Point mutations in a nanobody designed against a Saccharospirillum DUF3299 protein

The target was a DUF3299 domain-containing protein from Saccharospirillum.

Target sequence: MKLRLALMGLMLISTAWAESRPVQELRWGELIPSGFSYGDLAAKIEQPATPLSSLADDDPEAQRLYQSMRNALADAPVVEAYDGLSVKIAGFVVPLEQDEDRVLSFLLVPYFGACIHTPPPPANQIIHVQTQGGFPTPGLDEPVYVTGLMRTQKHDSELGSAGYTLYAGSVEPYL

Starting nanobody, numbered sequentially rather than by an antibody scheme: DVQLQASGGGSVQAGGSLRLSCVASQNIDSLPGIGWYRQVPGSQRERVALIYFVRIDYAGSVEGRFTISRDNAKNSIYLQMNNLKPEDSAVYYCRADYLGEYWGQGTQVTVSS

The two are predicted to dock like this:
């Protein structure tokens, strides 16, 4: 009887400390390092002598310029202080891995249509989300809230380069 | 939840210049797809100039004459409109994409010949 009470008291203390981690709700602007701006990044991207709209898509100069832009976007810096924090953030789902009607991993992005008709967002505006067992595929225009453990881990994909990885504990509809 | 306020419209003679301003309720760099549309009565709103992070897209009819810019310290974007033509007369709207589509109130631009 005394030994059971001692074990219960020790477990309660341990669980209370583990359960007190704060969840920080983030906006996409908070993922941009202090003192960095996209205007500064844009100034580093090679400027074409001829507008890209006047070049054929298969033109070697157009291909080189697009690759230069993708490289610069992938190198956008992250806020290292978020590494290891519990966070909550809303965005749109761009599936990377699916199993029938479930999304297993995805890119989270701040606006609808972010990877189809324009270059992907900068790396600090893409989060690679890993789920535990997946969740039902949302509509393309339906944003979600993701809560989980944030890492400043890069993830490269054909759809975009994420500067952050979020190990999701939950994915819920954004209301 | 994103609020946008456009200003700077007015009347000018053809060949003149105007500068539009749009103030956002939050950091401009966190608002992808931010920029300007315009509308002539009886028509749909048409894209004028948009910023998608590092990329700027202009409508062909304004390229070379209009310049969009941002000022993060003031949470603002601007549209510098040079060499204005009567066909540039419209109500100009500020728009942003951020978890949704947001529109400011319009500002009238009138260019007389």
């Amino acid at each position: 009887m005394k030994l059971r009470l001692a074990l219960m008291g020790l477990m309660l203390i341990s669980t209370a400390w583990a359960e007190s981690r704060p969840v920080q709700e983030l906006r996409w602007g908070e993922l941009i390092p202090s003192g960095f701006s996209y205007g500064d990044l844009a100034a580093k991207i090679e400027q074409p002598a001829t507008p890209l709209s006047s070049l054929a898509d298969d033109d070697p100069e157009a291909q080189r310029l697009y690759q230069s832009m993708r490289n610069a976007l992938a190198d956008a810096p992250v806020v290292e202080a978020y590494d290891g924090l519990s966070v909550k953030i809303a965005g749109f789902v761009v599936p990377l891995e699916q199993d029938e009607d479930r999304v297993l991993s995805f890119l989270l992005v701040p606006y609808f249509g972010a990877c189809i008709h324009t270059p992907p967002p900068p790396a600090n505006q893409i989060i690679h989300v890993q789920t535990q067992g997946g969740f039902p595929t949302p509509g393309l225009d339906e944003p979600v809230y993701v809560t989980g453990l944030m890492r400043t881990q890069k993830h490269d994909s054909e759809l975009g380069s994420a500067g952050y990885t979020l190990y999701a504990g939950s994915v819920e509809p954004y209301l | 939840d994103v609020q946008l306020q456009a200003s700077g419209g007015g009347s000018v003679q053809a060949g003149g210049s105007l500068r539009l301003s749009c103030v956002a309720s939050q950091n401009i760099d966190s608002l992808p797809g931010i920029g300007w549309y315009r509308q002539v009565p009886g028509s749909q709103r048409e894209r004028v100039a948009l910023i998608y992070f590092v990329r700027i897209d202009y409508a062909g009819s304004v390229e070379g004459r209009f310049t969009i810019s941002r000022d993060n310290a003031k949470n603002s974007i601007y549209l510098q409109m040079n060499n204005l033509k009567p066909e540039d007369s419209a109500v100009y709207y500020c728009r942003a994409d951020y978890l949704g589509e947001y529109w400011g109130q319009g500002t009238q631009v009138t260019v007389s010949s």

All structures and binding outcomes described here were computed, and none was measured.

Step 1. F53Y added a hydroxyl to the binder's Phe53, a CDR2 residue that lay against target Tyr38, Tyr111, Pro121, Pro122 and Gln125. Under this mutation, interaction with the target was predicted to be favoured over the starting design, and the variant became the reference. Tyr53 kept the same partners, and binder Arg70 came into contact with target Tyr38. Tyrosine probably preserved the fit of a flat ring among prolines and aromatics while offering a polar tip near Gln125, although no hydrogen bond to it appeared here.

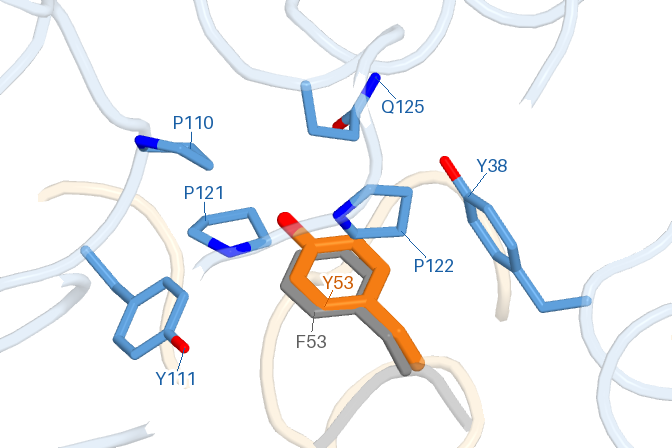
F53Y beside target Tyr38, Tyr111, Pro121, Pro122 and Gln125, with the old side chain gray, the new one orange and target residues blue. Each close-up shows one of several predicted models, with close polar atoms joined by dashes; the text follows the consensus of the predictions, so the two can differ.

Step 2. R55K exchanged one positive side chain for another in CDR2, where Arg55 only grazed target Thr118 and Pro119. Compared with the reference, its predicted binding was judged worse, and it was discarded. Lys55 made no lasting contact with the target. Charge alone was evidently no substitute for arginine, but such marginal contacts did little to explain the decline.

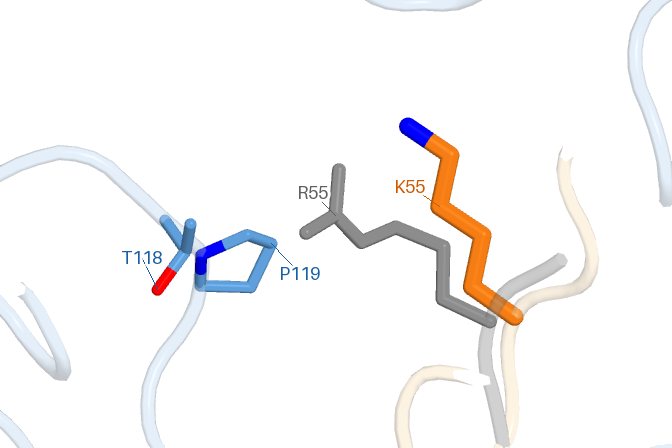
R55K near target Thr118 and Pro119.

Step 3. R55G removed the same side chain, at the edge of target Thr118 and Pro119, altogether. The predicted consequence was that binding worsened, so Arg55 stayed. Gly55 had no stable partner, and both Asp29 and Arg70 of the binder lost contact with target Tyr38, including the hydrogen bond from Asp29 to its backbone. The flexibility of glycine may have loosened CDR2 and shifted the way the nanobody sat.

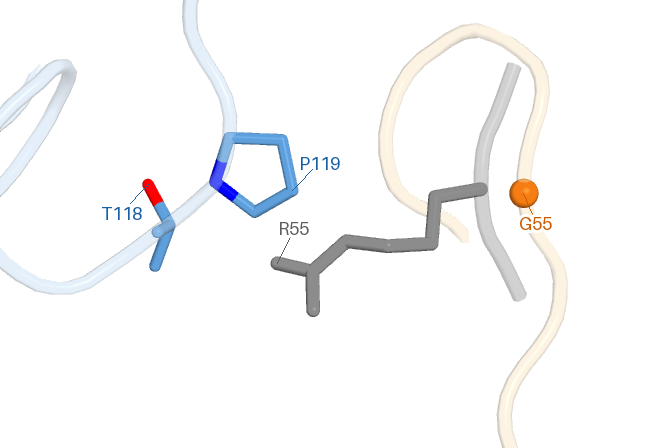
R55G near target Thr118 and Pro119.

Step 4. Y98F took the hydroxyl from CDR3 Tyr98, which rested on target Trp28 and hydrogen-bonded to its backbone. Following the mutation, the modelled complex was about equally stable, and the reference was unchanged. Phe98 lacked the hydrogen bond but contacted Trp28 and Pro110. Binder Arg70 moved from target Tyr38 to Gly39, and binder Asn72 formed a hydrogen bond with target Ser37. The original bond was apparently either dispensable or offset by these gains.

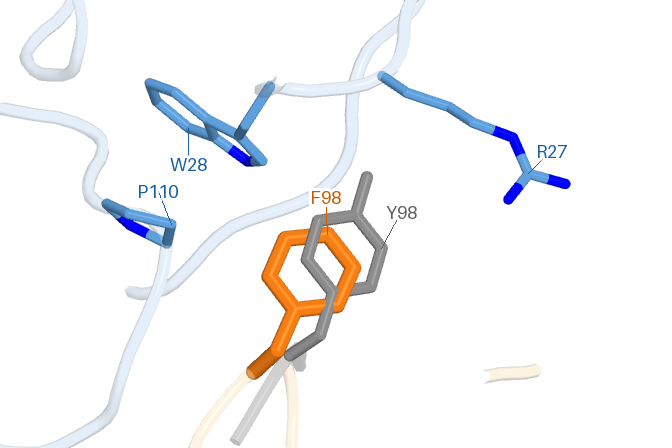
Y98F with target Arg27, Trp28 and Pro110.

Step 5. L99A shortened CDR3 Leu99, which sat against target Ala90, Pro110 and Tyr174 and shared a backbone-to-backbone hydrogen bond with Pro110. When this mutation was applied, predicted binding went down sharply, and it was rejected. The variant could not be placed reliably on the target. Since alanine has the same backbone groups, the likely cause was the loss of the branched hydrophobic side chain that anchored CDR3.

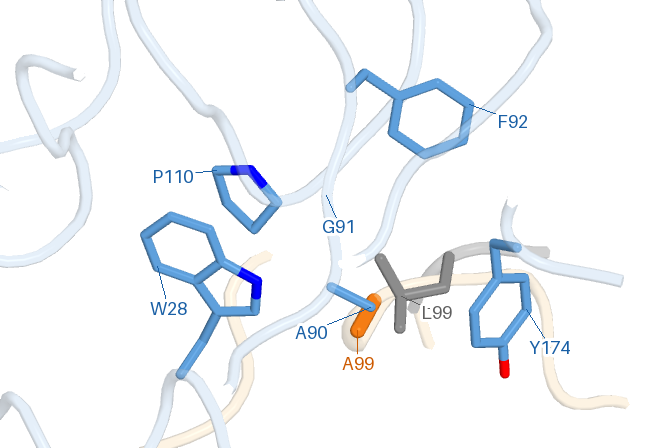
L99A with target Ala90, Pro110 and Tyr174.

Step 6. Y98D put a short acidic side chain in place of the binder ring that lay on target Trp28 and bonded to its backbone. The change seemed to do little to predicted binding, and Tyr98 was retained. Asp98 only brushed target Pro110. Binder Tyr53 gained a hydrogen bond to target Gln125 while leaving Tyr111, and Arg70 left target Tyr38. Together with step 4, this suggested that neither the hydroxyl nor the ring at position 98 was essential.

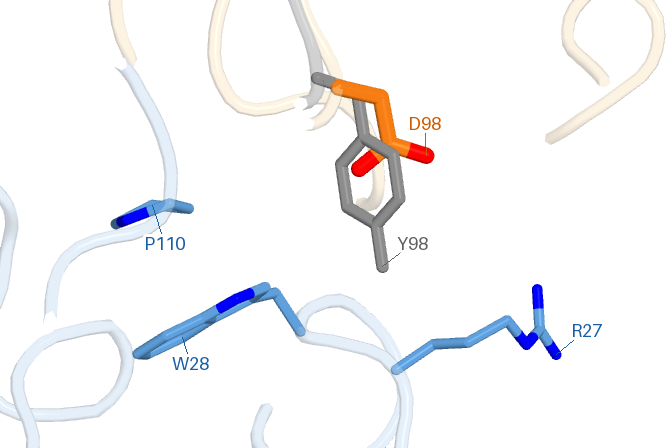
Y98D with target Arg27, Trp28 and Pro110.

Step 7. S30L enlarged CDR1 Ser30, which made only faint contact with target Gly29 and Ile32. Under this variant, interaction with the target was predicted to be disfavoured, and it was not kept. Leu30 settled against Gly29, and binder Tyr53 hydrogen-bonded to target Gln125. However, binder Asp29 and Arg70 both came away from target Tyr38. The added bulk may have displaced the neighbouring Asp29, costing more than the new contacts returned.

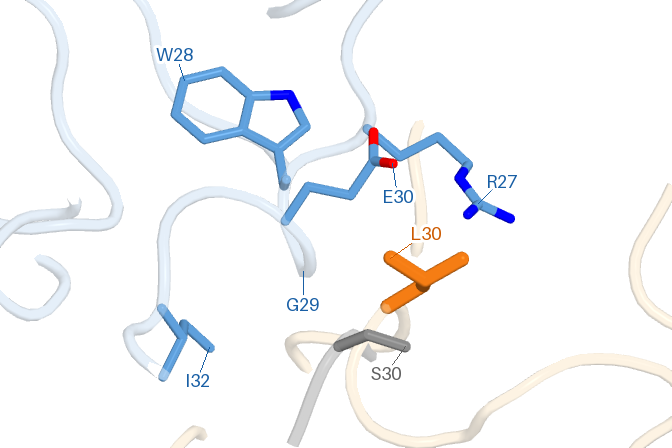
S30L with target Trp28, Gly29 and Ile32.

Step 8. R55S replaced the long, charged binder residue skirting target Thr118 and Pro119 with a small polar one. Against the reference, its predicted binding was judged better, and F53Y+R55S became the new reference. Ser55 lightly touched target Met69 and Pro119. Binder Tyr53 formed a hydrogen bond to target Gln125 and moved off Tyr111, while Arg70 left target Tyr38. Serine may have relieved crowding without the flexibility of glycine. The Gln125 bond was not a sufficient explanation, as it had also appeared in steps 6 and 7 without any overall gain.

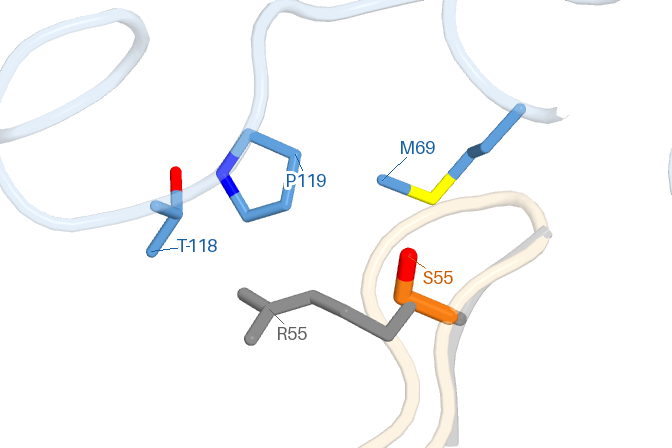
R55S with target Met69, Thr118 and Pro119.

Step 9. Y53V substituted a small branched side chain for binder Tyr53, which contacted target Tyr38, Pro121 and Pro122 and hydrogen-bonded to Gln125. The predicted result was that binding worsened greatly, so the tyrosine remained. No dependable bound arrangement emerged. Valine is hydrophobic but was probably too short to span the surface that phenylalanine and tyrosine had both covered.

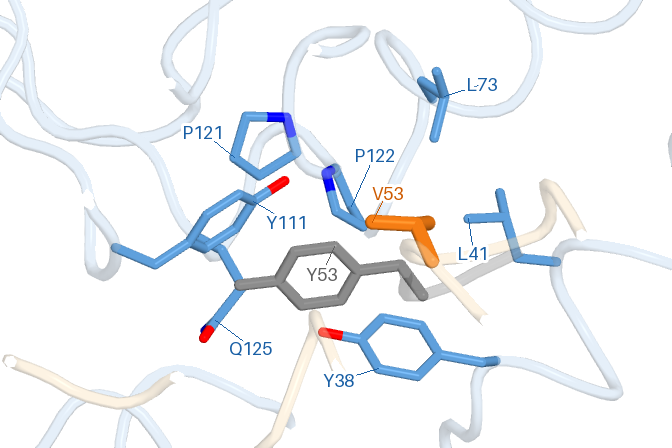
Y53V with target Tyr38, Pro121, Pro122 and Gln125.

Step 10. Y52S removed the ring of CDR2 Tyr52, which leaned on target Tyr111. Following this mutation, the complex was predicted to be about as stable as before, and the reference stood. Ser52 made no persistent contact, and binder Tyr53 lost its hydrogen bond to target Gln125. Both that bond and the pairing of Tyr52 with Tyr111 therefore appeared to contribute little.

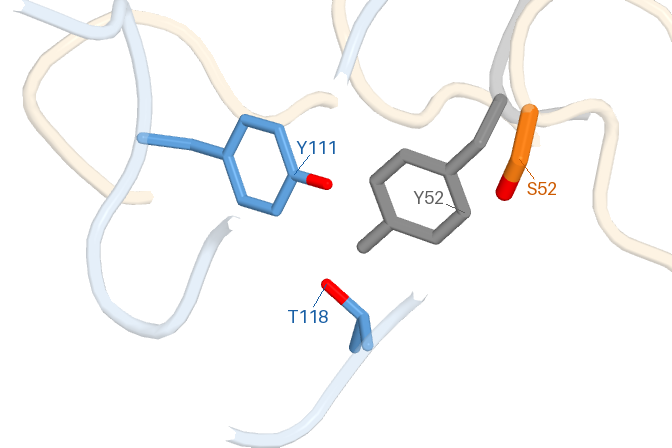
Y52S near target Tyr111 and Thr118.

Step 11. D29Y placed an aromatic ring in CDR1, where Asp29 lay against target Tyr38 and hydrogen-bonded to its backbone. With the mutation applied, expected binding went down, and Asp29 was kept. Tyr29 contacted target Ile32 instead of Tyr38. A short carboxylate is well suited to accepting a hydrogen bond from a backbone amide, and the new hydrophobic contact apparently did not make up for its loss.

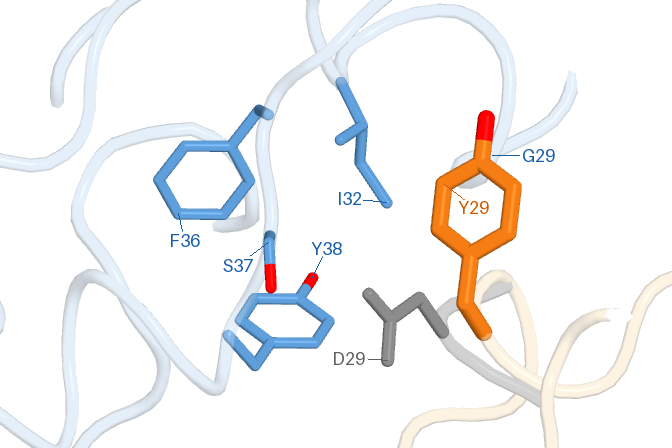
D29Y with target Ile32, Ser37 and Tyr38.

Step 12. V54I added one carbon to CDR2 Val54, which nestled among the target's helical residues Tyr38, Leu41, Ala42 and Leu73 and the loop residue Ile45. The change seemed to leave predicted binding much as it was, and it was not adopted. Ile54 touched the same residues. This hydrophobic patch appeared to accept either branched side chain, with no reward for the extra volume.

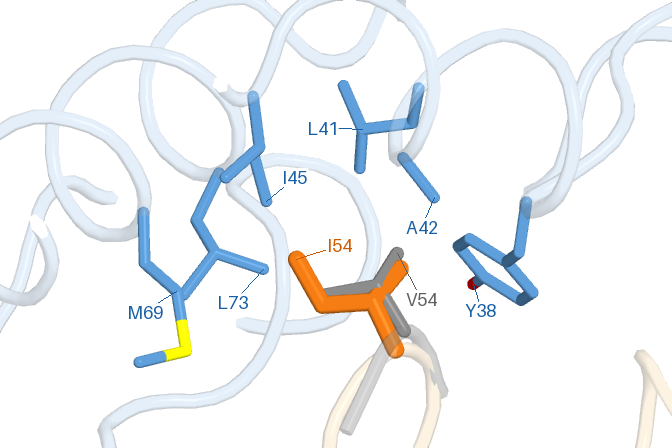
V54I with target Tyr38, Leu41, Ala42, Ile45 and Leu73.

Step 13. V54P introduced proline where the binder's valine met target Tyr38, Leu41, Ala42, Ile45 and Leu73. Under this variant, interaction with the target was predicted to be strongly disfavoured, and it was dropped. The model gave no trustworthy placement of the nanobody. Proline restricts the backbone and lacks the projecting branches of valine and isoleucine, so it may have both distorted CDR2 and left the patch poorly filled.

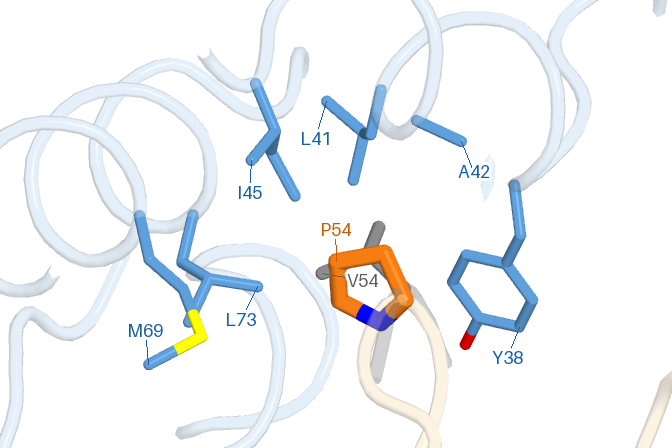
V54P with target Tyr38, Leu41, Ala42, Ile45 and Leu73.

Step 14. S55F set a large hydrophobic ring at binder Ser55, which had been in slight contact with target Met69 and Pro119. Relative to the reference, its predicted binding was judged worse, and serine was retained. Phe55 pressed more fully on both residues, but binder Val54 lost target Leu73, and binder Asp29 lost its contact and hydrogen bond with target Tyr38. The ring probably won its local contacts by pushing more useful ones apart.

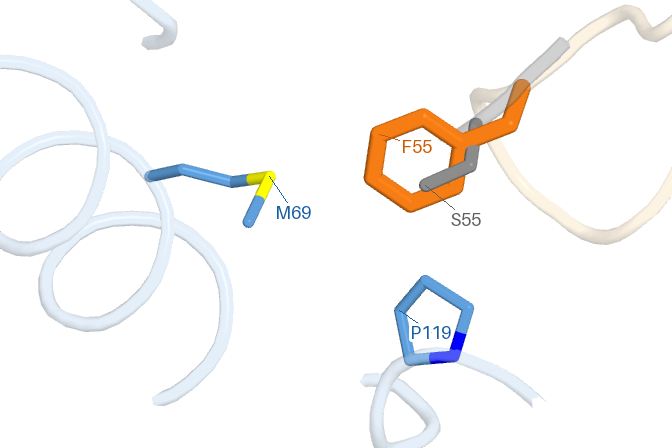
S55F with target Met69 and Pro119.

Step 15. Y53G deleted the binder side chain that reached target Tyr38, Pro121, Pro122 and Gln125. The computed effect was that binding worsened severely, and the reference was kept. The variant's position on the target could not be established. As with valine, the likely cause was the missing aromatic ring, here perhaps compounded by a more flexible loop.

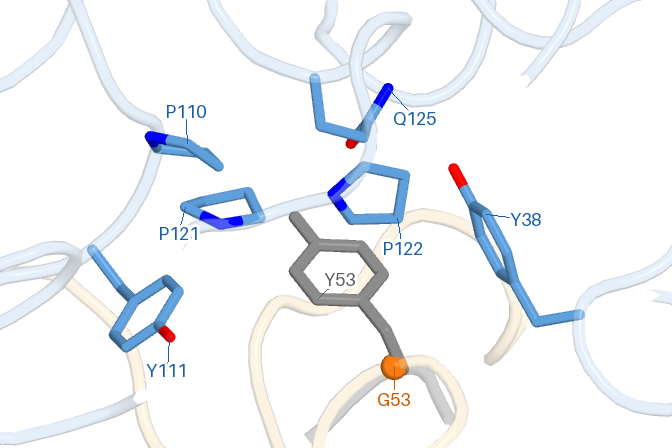
Y53G overlaid on the reference pose, with target Tyr38, Pro121, Pro122 and Gln125.

The best design overall was F53Y+R55S, which was predicted to bind far better than the starting nanobody. Its modelled interface was of moderate confidence and also included a hydrogen bond from framework Glu63 to target Ser53.

Final sequence: DVQLQASGGGSVQAGGSLRLSCVASQNIDSLPGIGWYRQVPGSQRERVALIYYVSIDYAGSVEGRFTISRDNAKNSIYLQMNNLKPEDSAVYYCRADYLGEYWGQGTQVTVSS

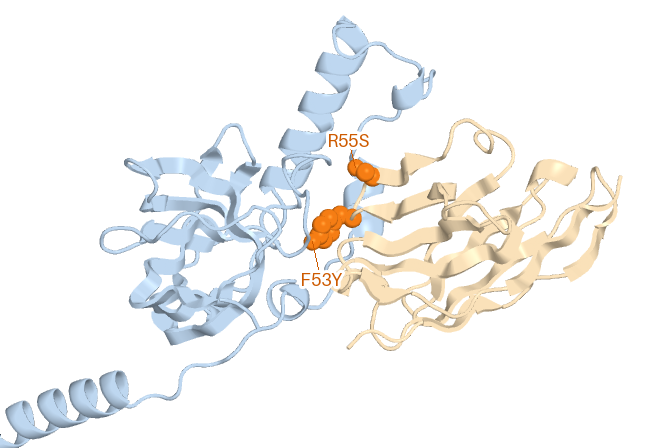
The whole final complex, with the target pale blue, the binder pale orange and the mutated side chains Tyr53 and Ser55 as orange spheres.

The predictions favoured an interface carried by three hydrophobic anchors on the binder. Position 53 needed an aromatic ring, preferably tyrosine, against target Tyr38, Pro121, Pro122 and Gln125. Position 54 suited valine or isoleucine in the patch formed by target Tyr38, Leu41, Ala42, Ile45 and Leu73. Position 99 called for the bulk of leucine against target Ala90 and Pro110, although only alanine was tested in its place. Binder Asp29 supported these anchors through its hydrogen bond to the backbone of target Tyr38, and every variant seen to lose that bond had weaker predicted binding.

Around this core, serine was the best residue tried at binder position 55, while positions 52 and 98 tolerated the loss of their rings. The predictions argued against shrinking residue 53 or 99, proline at 54, lysine or glycine at 55, and bulky side chains at 29, 30 or 55, which gained local contacts at the expense of the hold on target Tyr38.